Researcher: The target is LSU ribosomal protein L7AE from Oenococcus: MAKRAGFLVSGQTVVERAIRKQKISMVIIANDASENTKKDFEDLIRERITIVNQFSSTEISQAIGQTRKILGISDPGITKQIKELLKEVTL

The starting nanobody, numbered sequentially along its chain, is: QVQLQESGGGLVQPGGSLRLSCAASGFNGLPLRESWVRQAPGEGREWVSVINILGGRRYYVDSVKGRFTIARDNVKNTLYLLMDSLKSDDTAVYYCAKLALSLSGKLKYYWGQGTQVTVSS

The two are predicted to dock like this:
């Protein structure tokens, strides 16, 4: 069973399904995921959703308490906050 | 309970080097931004260096550029500050600060307890 914490879904199949239903605003893909997995998500998303790949599978799994390489964020507010952090270039 | 603990501080002569480390316990969250902040006696906090995990960008306050390096070991989930060419003006308590997305959906800052760096002859 994939993790659902109100704003978060996890696991490749669950996240792919949620993307197709337009429920995902950001995807986090482990930087050590296979190139085929990365390409599959890039093809599915076609730049409509931000992809983040700076975290290892260890970091992702530790954050959610189970072994996972793929997360989807379903809360647009949380996505907006993360995107604002990406724009900051000064201390 | 989330705890960040800095280590690697100490007494060093001018021109010396130190490596600070920041370890986390009880931390369940996706780190987005990690920082070193210092505070000298009687002064406000100064943001020394920042790493944006999502963008991979690193920033340094001007007074430490070329002397300090922020680094992250993604395998160990450990934040470092490599300090070279230390000066008396670098004397301060150094804090690790992490902004993370918790499992509850909150973006929260977590702060360490600090480690003293003293640069003195």
């Amino acid at each position: 069973m994939a993790k659902r914490a109100g704003f978060l879904v996890s696991g490749q199949t669950v996240v792919e399904r949620a993307i197709r239903k337009q429920k995902i605003s950001m995807v986090i893909i482990a930087n050590d995921a296979s190139e085929n997995t990365k390409k599959d998500f890039e093809d599915l998303i076609r730049e409509r959703i931000t992809i983040v790949n700076q975290f290892s599978s260890t970091e992702i799994s530790q954050a959610i308490g189970q072994t996972r390489k793929i997360l989807g964020i379903s809360d647009p507010g949380i996505t907006k906050q993360i995107k604002e952090l990406l724009k900051e270039v000064t201390l | 309970q989330v705890q960040l603990q800095e280590s690697g501080g100490g007494l060093v002569q001018p021109g010396g080097s130190l490596r600070l480390s920041c370890a986390a316990s009880g931390f369940n969250g996706l780190p987005l931004r990690e920082s070193w902040v210092r505070q000298a006696p009687g002064e406000g906090r100064e943001w020394v260096s920042v790493i944006n995990i999502l963008g991979g960008r690193r920033y340094y306050v001007d007074s430490v550029k070329g002397r300090f390096t922020i680094a992250r070991d993604n395998v160990k989930n450990t934040l470092y500050l490599l300090m070279d060419s230390l000066k008396s003006d670098d004397t301060a308590v150094y804090y690790c600060a992490k902004l993370a997305l918790s499992l509850s959906g909150k973006l929260k800052y977590y702060w360490g307890q600090g480690t003293q760096v003293t640069v003195s002859s």

Modeller: All structures and outcomes here are computed predictions, not measurements.

Researcher: Tell me if Gly29Met+Leu30Met, in the binder's CDR1, compromises binding.

Modeller: Yes, predicted binding is weaker. In the parent, Gly29 grazes target Ala63, while Leu30 rests against target Phe55 and Ala63. The mutant has no reliable pose, and neither edit can be blamed alone.

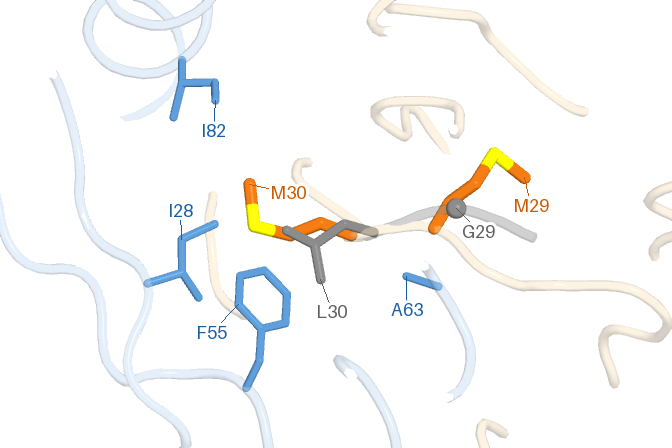
Gly29Met+Leu30Met is overlaid on the parent's pose, with old side chains gray, new ones orange, and target Ile28, Phe55, Ala63 and Ile82 blue. In every panel, a dashed line is a polar contact in that particular model; the discussion ignores those that don't recur across predictions.

Researcher: Imagine the parent with only Val50Gln, in CDR2. How would its affinity compare?

Modeller: Predicted affinity is comparable, so the parent stays. Both side chains touch target Leu91, suggesting some tolerance for polarity here, though binder Asn52 loses its hydrogen bond to the target's Glu88 backbone.

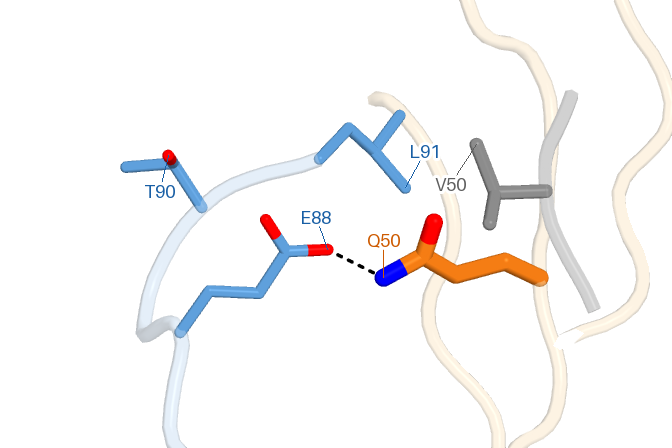
Val50Gln is shown with target Glu88, Thr90 and Leu91.

Researcher: How does Leu101Lys, in CDR3, change affinity?

Modeller: It is predicted to lower it. Leu101 lies against target Phe7 and Ile78. The mutant cannot be placed confidently, but a charge probably suits that greasy patch poorly.

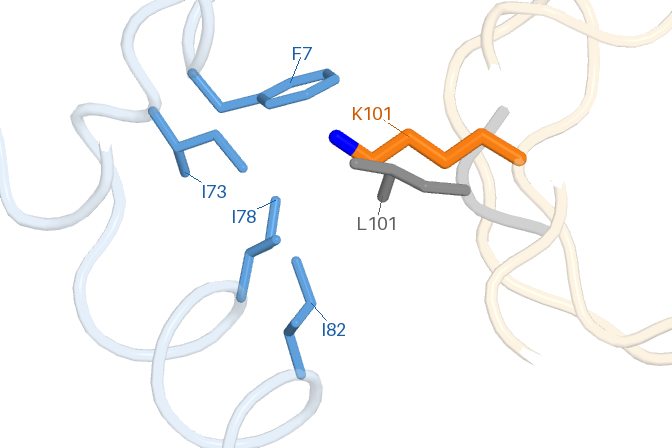
Leu101Lys is overlaid on the parent's pose near target Phe7, Ile73, Ile78 and Ile82.

Researcher: Does Leu54Phe, in CDR2, compromise binding?

Modeller: Yes, modelled binding weakens. Leu54 nestles among target Val52, Phe55, Ile82 and Leu86. Phenylalanine is also hydrophobic, so size or shape may be the problem, although the mutant's pose is uncertain.

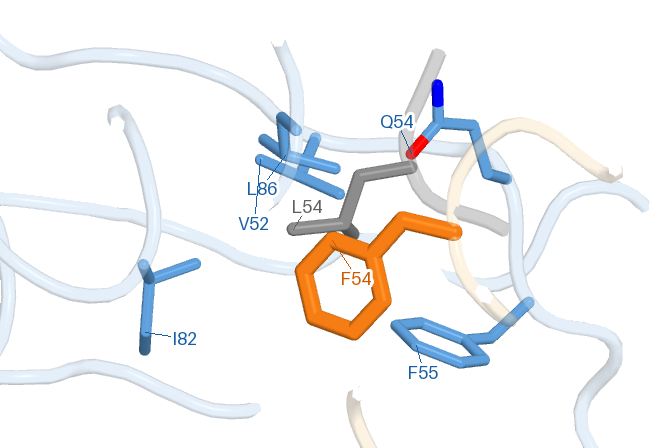
Leu54Phe is shown with target Val52, Phe55, Ile82 and Leu86.

Researcher: Suppose the parent carries Arg33Leu+Leu107Asp. How would it compare?

Modeller: Expected affinity is lower. In CDR1, Arg33 gives up the charge that pairs with target Glu88. In CDR3, an acid replaces the leucine resting on target Gln81. Either could matter, and no dependable pose shows the new contacts.

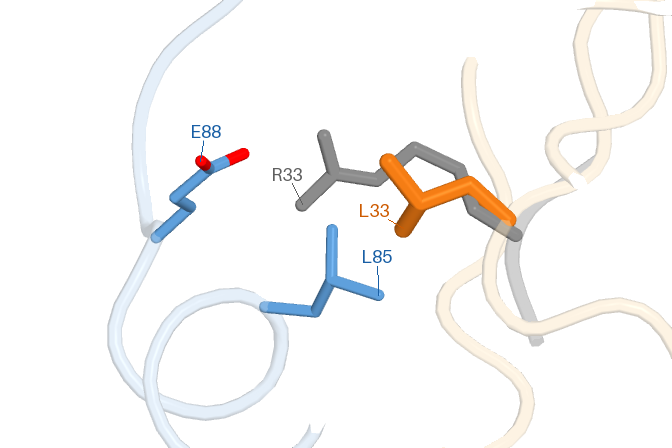
Arg33Leu is overlaid on the parent's pose near target Leu85 and Glu88.

Researcher: How does Tyr59Ile+Leu107Phe change affinity?

Modeller: It raises predicted affinity, and this mutant becomes the parent. In CDR2, Ile59 keeps tyrosine's contacts with target Val89 and Leu91 and adds Glu88. Phe107 reaches beyond target Gln81 to Ile82 and Leu85 on the same helix. Broader packing may outweigh the loss of the bonds from binder Arg33 and Asn52 to target Glu88, but the credit cannot be divided between the edits.

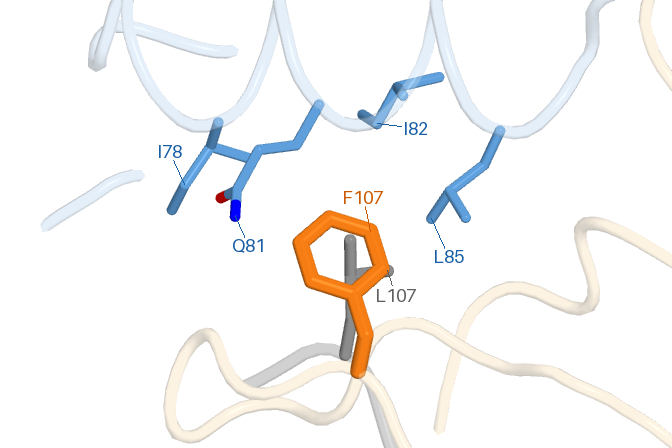
Leu107Phe is shown with target Ile78, Gln81, Ile82 and Leu85.

Researcher: Tell me if Gly55Ile, in CDR2, compromises binding.

Modeller: It doesn't; predicted binding strengthens, and the edit is kept. Glycine only brushes target Gln54, whereas isoleucine meets target Leu86, plausibly burying more hydrophobic surface. Binder Arg33 regains its salt bridge to target Glu88, and binder Asn52 hydrogen-bonds to that residue, although some contacts with target Gln54 and Leu85 go.

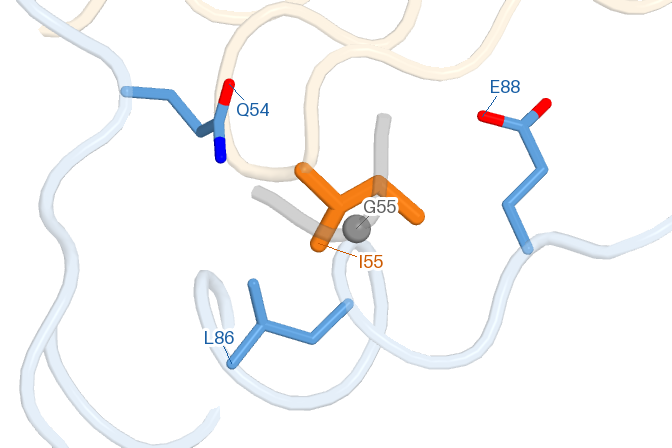
Gly55Ile is shown with target Gln54, Leu86 and Glu88.

Researcher: Imagine adding only Gly56Asn next door. How would affinity compare?

Modeller: Computed affinity is higher, so this becomes the parent. Asparagine lies against target Gln54, which glycine hardly reaches, and a polar side chain may suit that polar neighbour. Binder Asn52 also shifts its hydrogen bond from target Glu88's side chain to its backbone.

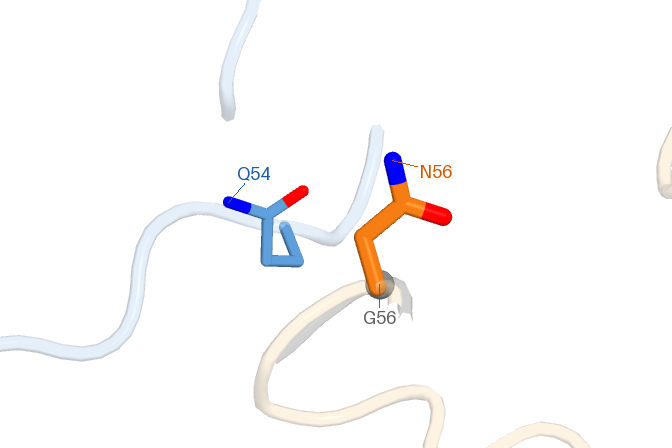
Gly56Asn is shown with target Gln54.

Researcher: What does Phe107Arg do to affinity?

Modeller: Predicted affinity falls sharply. Phe107 covers target Ile78, Gln81 and Ile82, but arginine keeps only Gln81, suggesting that the hydrophobic contacts matter. Binder Leu101 also leaves target Phe7, and binder Asn74 loses its hydrogen bond to target Glu59.

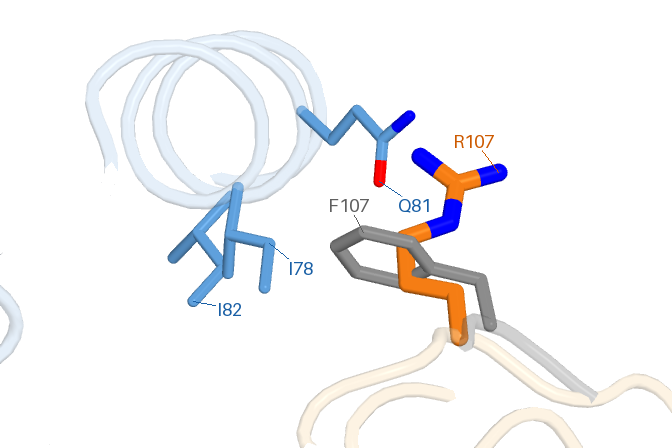
Phe107Arg is shown with target Ile78, Gln81 and Ile82.

Researcher: Tell me if Arg33Lys+Phe107Trp compromises binding.

Modeller: Yes, severely, in the prediction. Lys33 retains the salt bridge to target Glu88 but leans on Leu85. Trp107 trades target Ile78 for Leu85 and hydrogen-bonds to Gln81. Elsewhere, binder Trp47 loses target Leu91, and binder Ile59 loses target Glu88. These contacts don't readily explain so large a drop, or single out either edit.

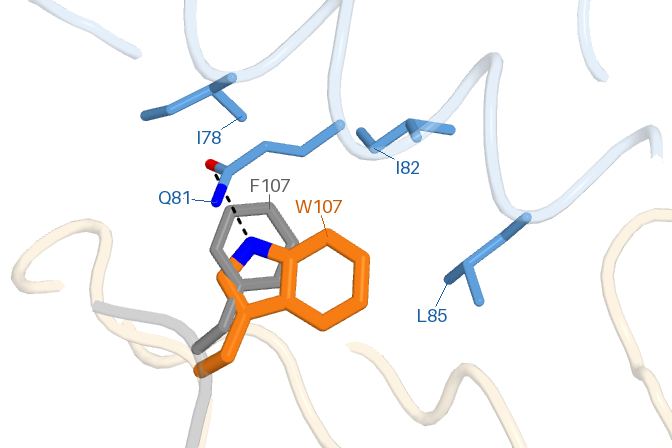
Phe107Trp is shown with target Ile78, Gln81, Ile82 and Leu85.

Researcher: How would a mutant differing only by Ile59Leu compare?

Modeller: Modelled affinity is roughly unchanged, and Ile59 stays. Both isomers lie along the target's tail from Glu88 to Leu91, so the exact branching seems unimportant, even though binder Trp47 loses touch with target Leu91.

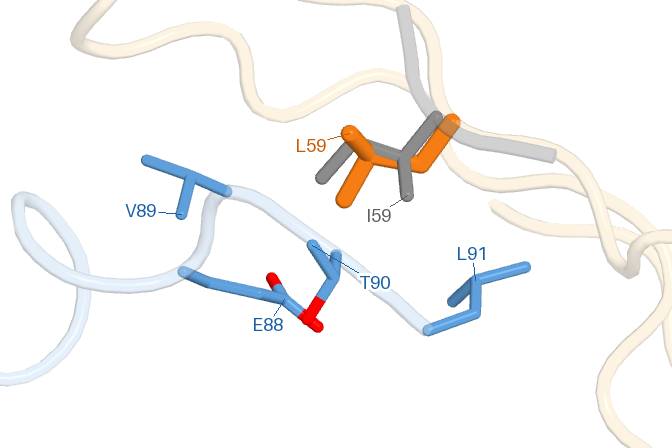
Ile59Leu is shown with target Glu88, Val89, Thr90 and Leu91.

Researcher: How does Arg57Ser+Ser104Glu change affinity?

Modeller: It is expected to lower it. In CDR2, Arg57 rests on target Val89 and hydrogen-bonds to its backbone, while the shorter serine makes no lasting contact. In CDR3, position 104 only skims target Phe7 before and after. Losing arginine's reach is a plausible cause, but the edits are not separated.

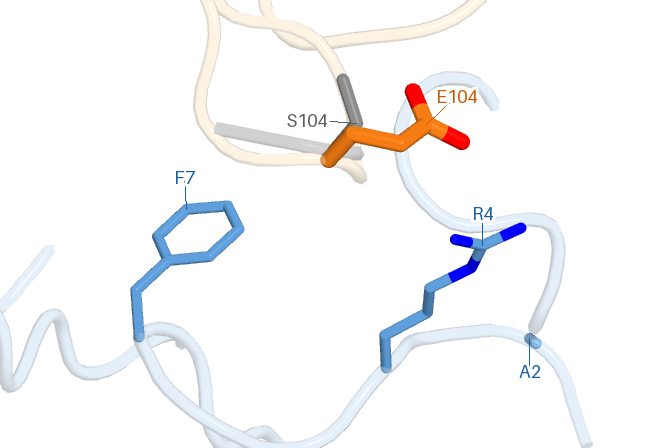
Ser104Glu is shown with target Ala2, Arg4 and Phe7.

Researcher: Does Leu30Val compromise binding?

Modeller: Yes, predicted binding is weaker. Leucine spans target Phe55 and Ala63, whereas valine touches only Phe55. The smaller side chain probably fills this hydrophobic space less well.

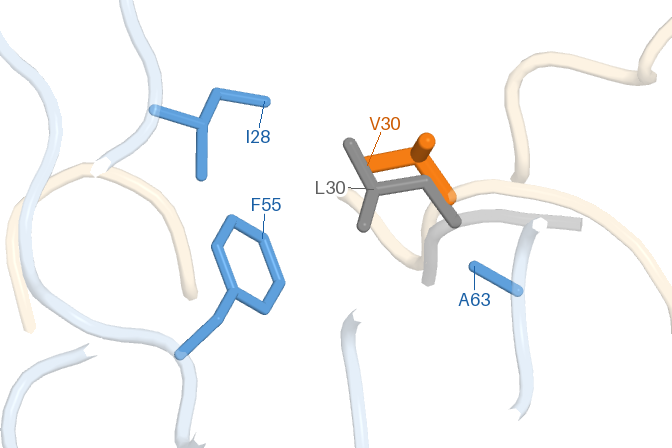
Leu30Val is shown with target Ile28, Phe55 and Ala63.

Researcher: Picture the parent with Leu32Tyr, in CDR1. How would it compare?

Modeller: Computed affinity is far lower. Tyrosine keeps leucine's contact with target Leu85 and adds Ile82, but binder Asn52 and Asn74 lose their hydrogen bonds to target Glu88 and Glu59, respectively. The bulky ring may push the surrounding interface out of alignment.

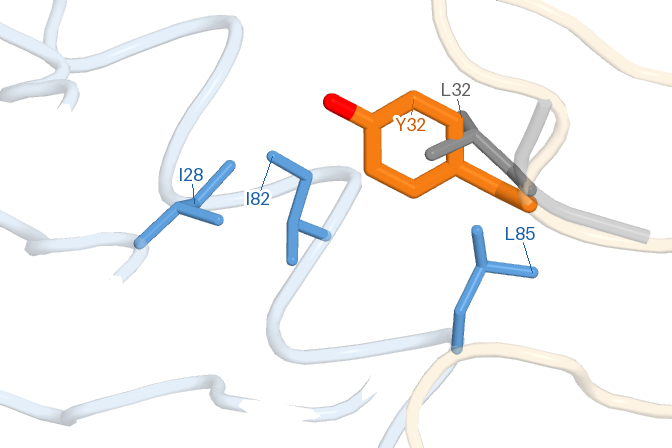
Leu32Tyr is shown with target Ile28, Ile82 and Leu85.

Researcher: How does Gly29Val+Leu54Glu change affinity?

Modeller: It greatly lowers predicted affinity. Position 29 still just grazes target Ala63. Glu54 keeps target Leu86 but gives up Phe55, Ile82 and Leu85 for Val52 and hydrogen bonds with Gln54, and CDR1's contacts rearrange. The acid may be avoiding burial, though valine could contribute too.

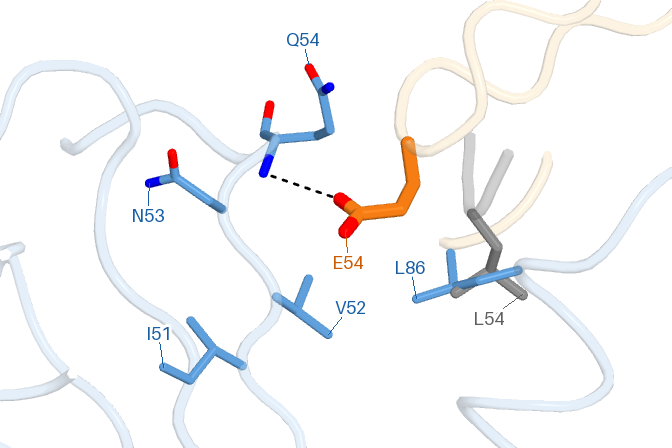
Leu54Glu is shown with target Val52, Gln54 and Leu86, with the parent overlaid on the mutant's pose.

Researcher: Tell me if Leu30Ile compromises binding.

Modeller: No, modelled binding is about the same, and Leu30 stays. Like valine, isoleucine keeps target Phe55 and loses Ala63, so that loss alone cannot explain valine's result. Isoleucine's extra bulk may compensate, as may a new backbone hydrogen bond between binder Gly29 and target Ala63.

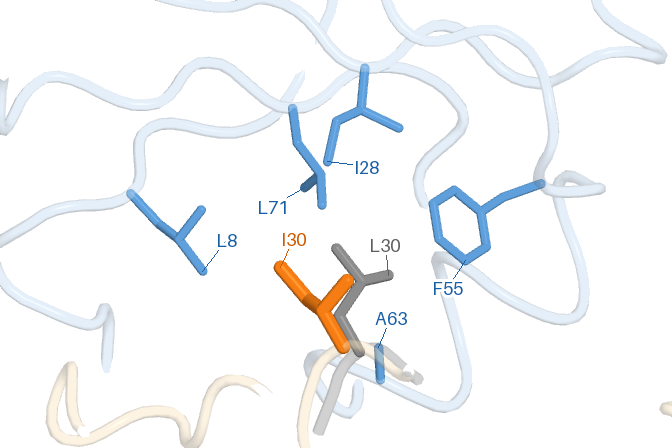
Leu30Ile is shown with target Ile28, Phe55 and Ala63.

Researcher: Imagine Leu54Lys as the only edit. How would affinity compare?

Modeller: Predicted affinity is far below the parent's. Lysine keeps target Phe55, touches Gln54 and forms a salt bridge with Glu59, but abandons Ile82, Leu85 and Leu86. Binder Ile53 also loses target Phe55. The new charge pair apparently cannot replace leucine's hydrophobic packing.

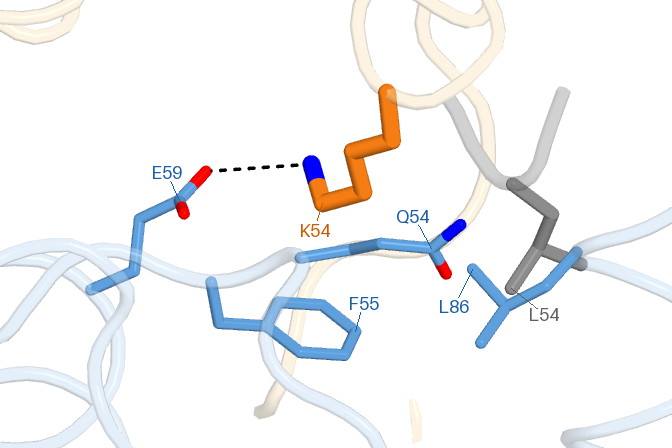
Leu54Lys is shown with target Gln54, Phe55, Glu59 and Leu86, with the parent overlaid on the mutant's pose.

Researcher: Which design is best overall?

Modeller: The one carrying Gly55Ile+Gly56Asn+Tyr59Ile+Leu107Phe, which has a confidently modelled interface and is predicted to bind far better than the start: QVQLQESGGGLVQPGGSLRLSCAASGFNGLPLRESWVRQAPGEGREWVSVINILINRRIYVDSVKGRFTIARDNVKNTLYLLMDSLKSDDTAVYYCAKLALSLSGKFKYYWGQGTQVTVSS

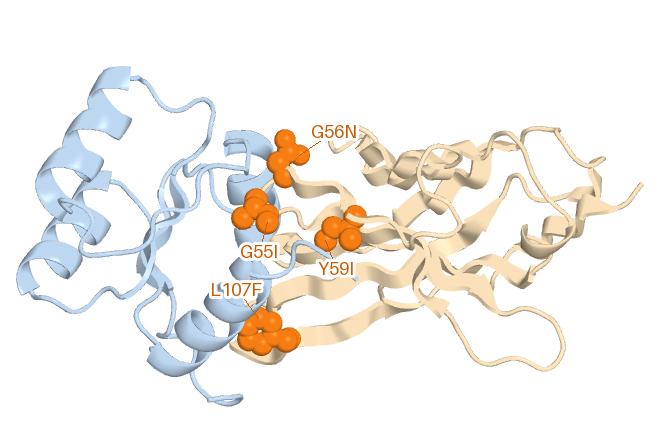
The final complex has the target pale blue, the binder pale orange, and the side chains from Gly55Ile+Gly56Asn+Tyr59Ile+Leu107Phe as orange spheres.

Researcher: What does this target want from a binder?

Modeller: The predictions favor well-fitted hydrophobic side chains over target Phe55 and the helix from Ile78 to Leu86. On the binder, that means leucine at 32, 54 and 101, leucine or isoleucine at 30, isoleucine at 55 and phenylalanine at 107. Isoleucine or leucine at binder position 59 suits the target's tail.

Around this core, they favor binder Asn56 beside target Gln54. The best design also keeps binder Arg33 paired with target Glu88 and binder Arg57 on target Val89, though neither arginine is edited alone.

They argue against charge at binder positions 54, 101 and 107, phenylalanine at 54, tyrosine at 32, and shrinking 30 to valine. In these predictions, a new hydrogen bond or salt bridge is a poor trade for the packing at the centre of the interface.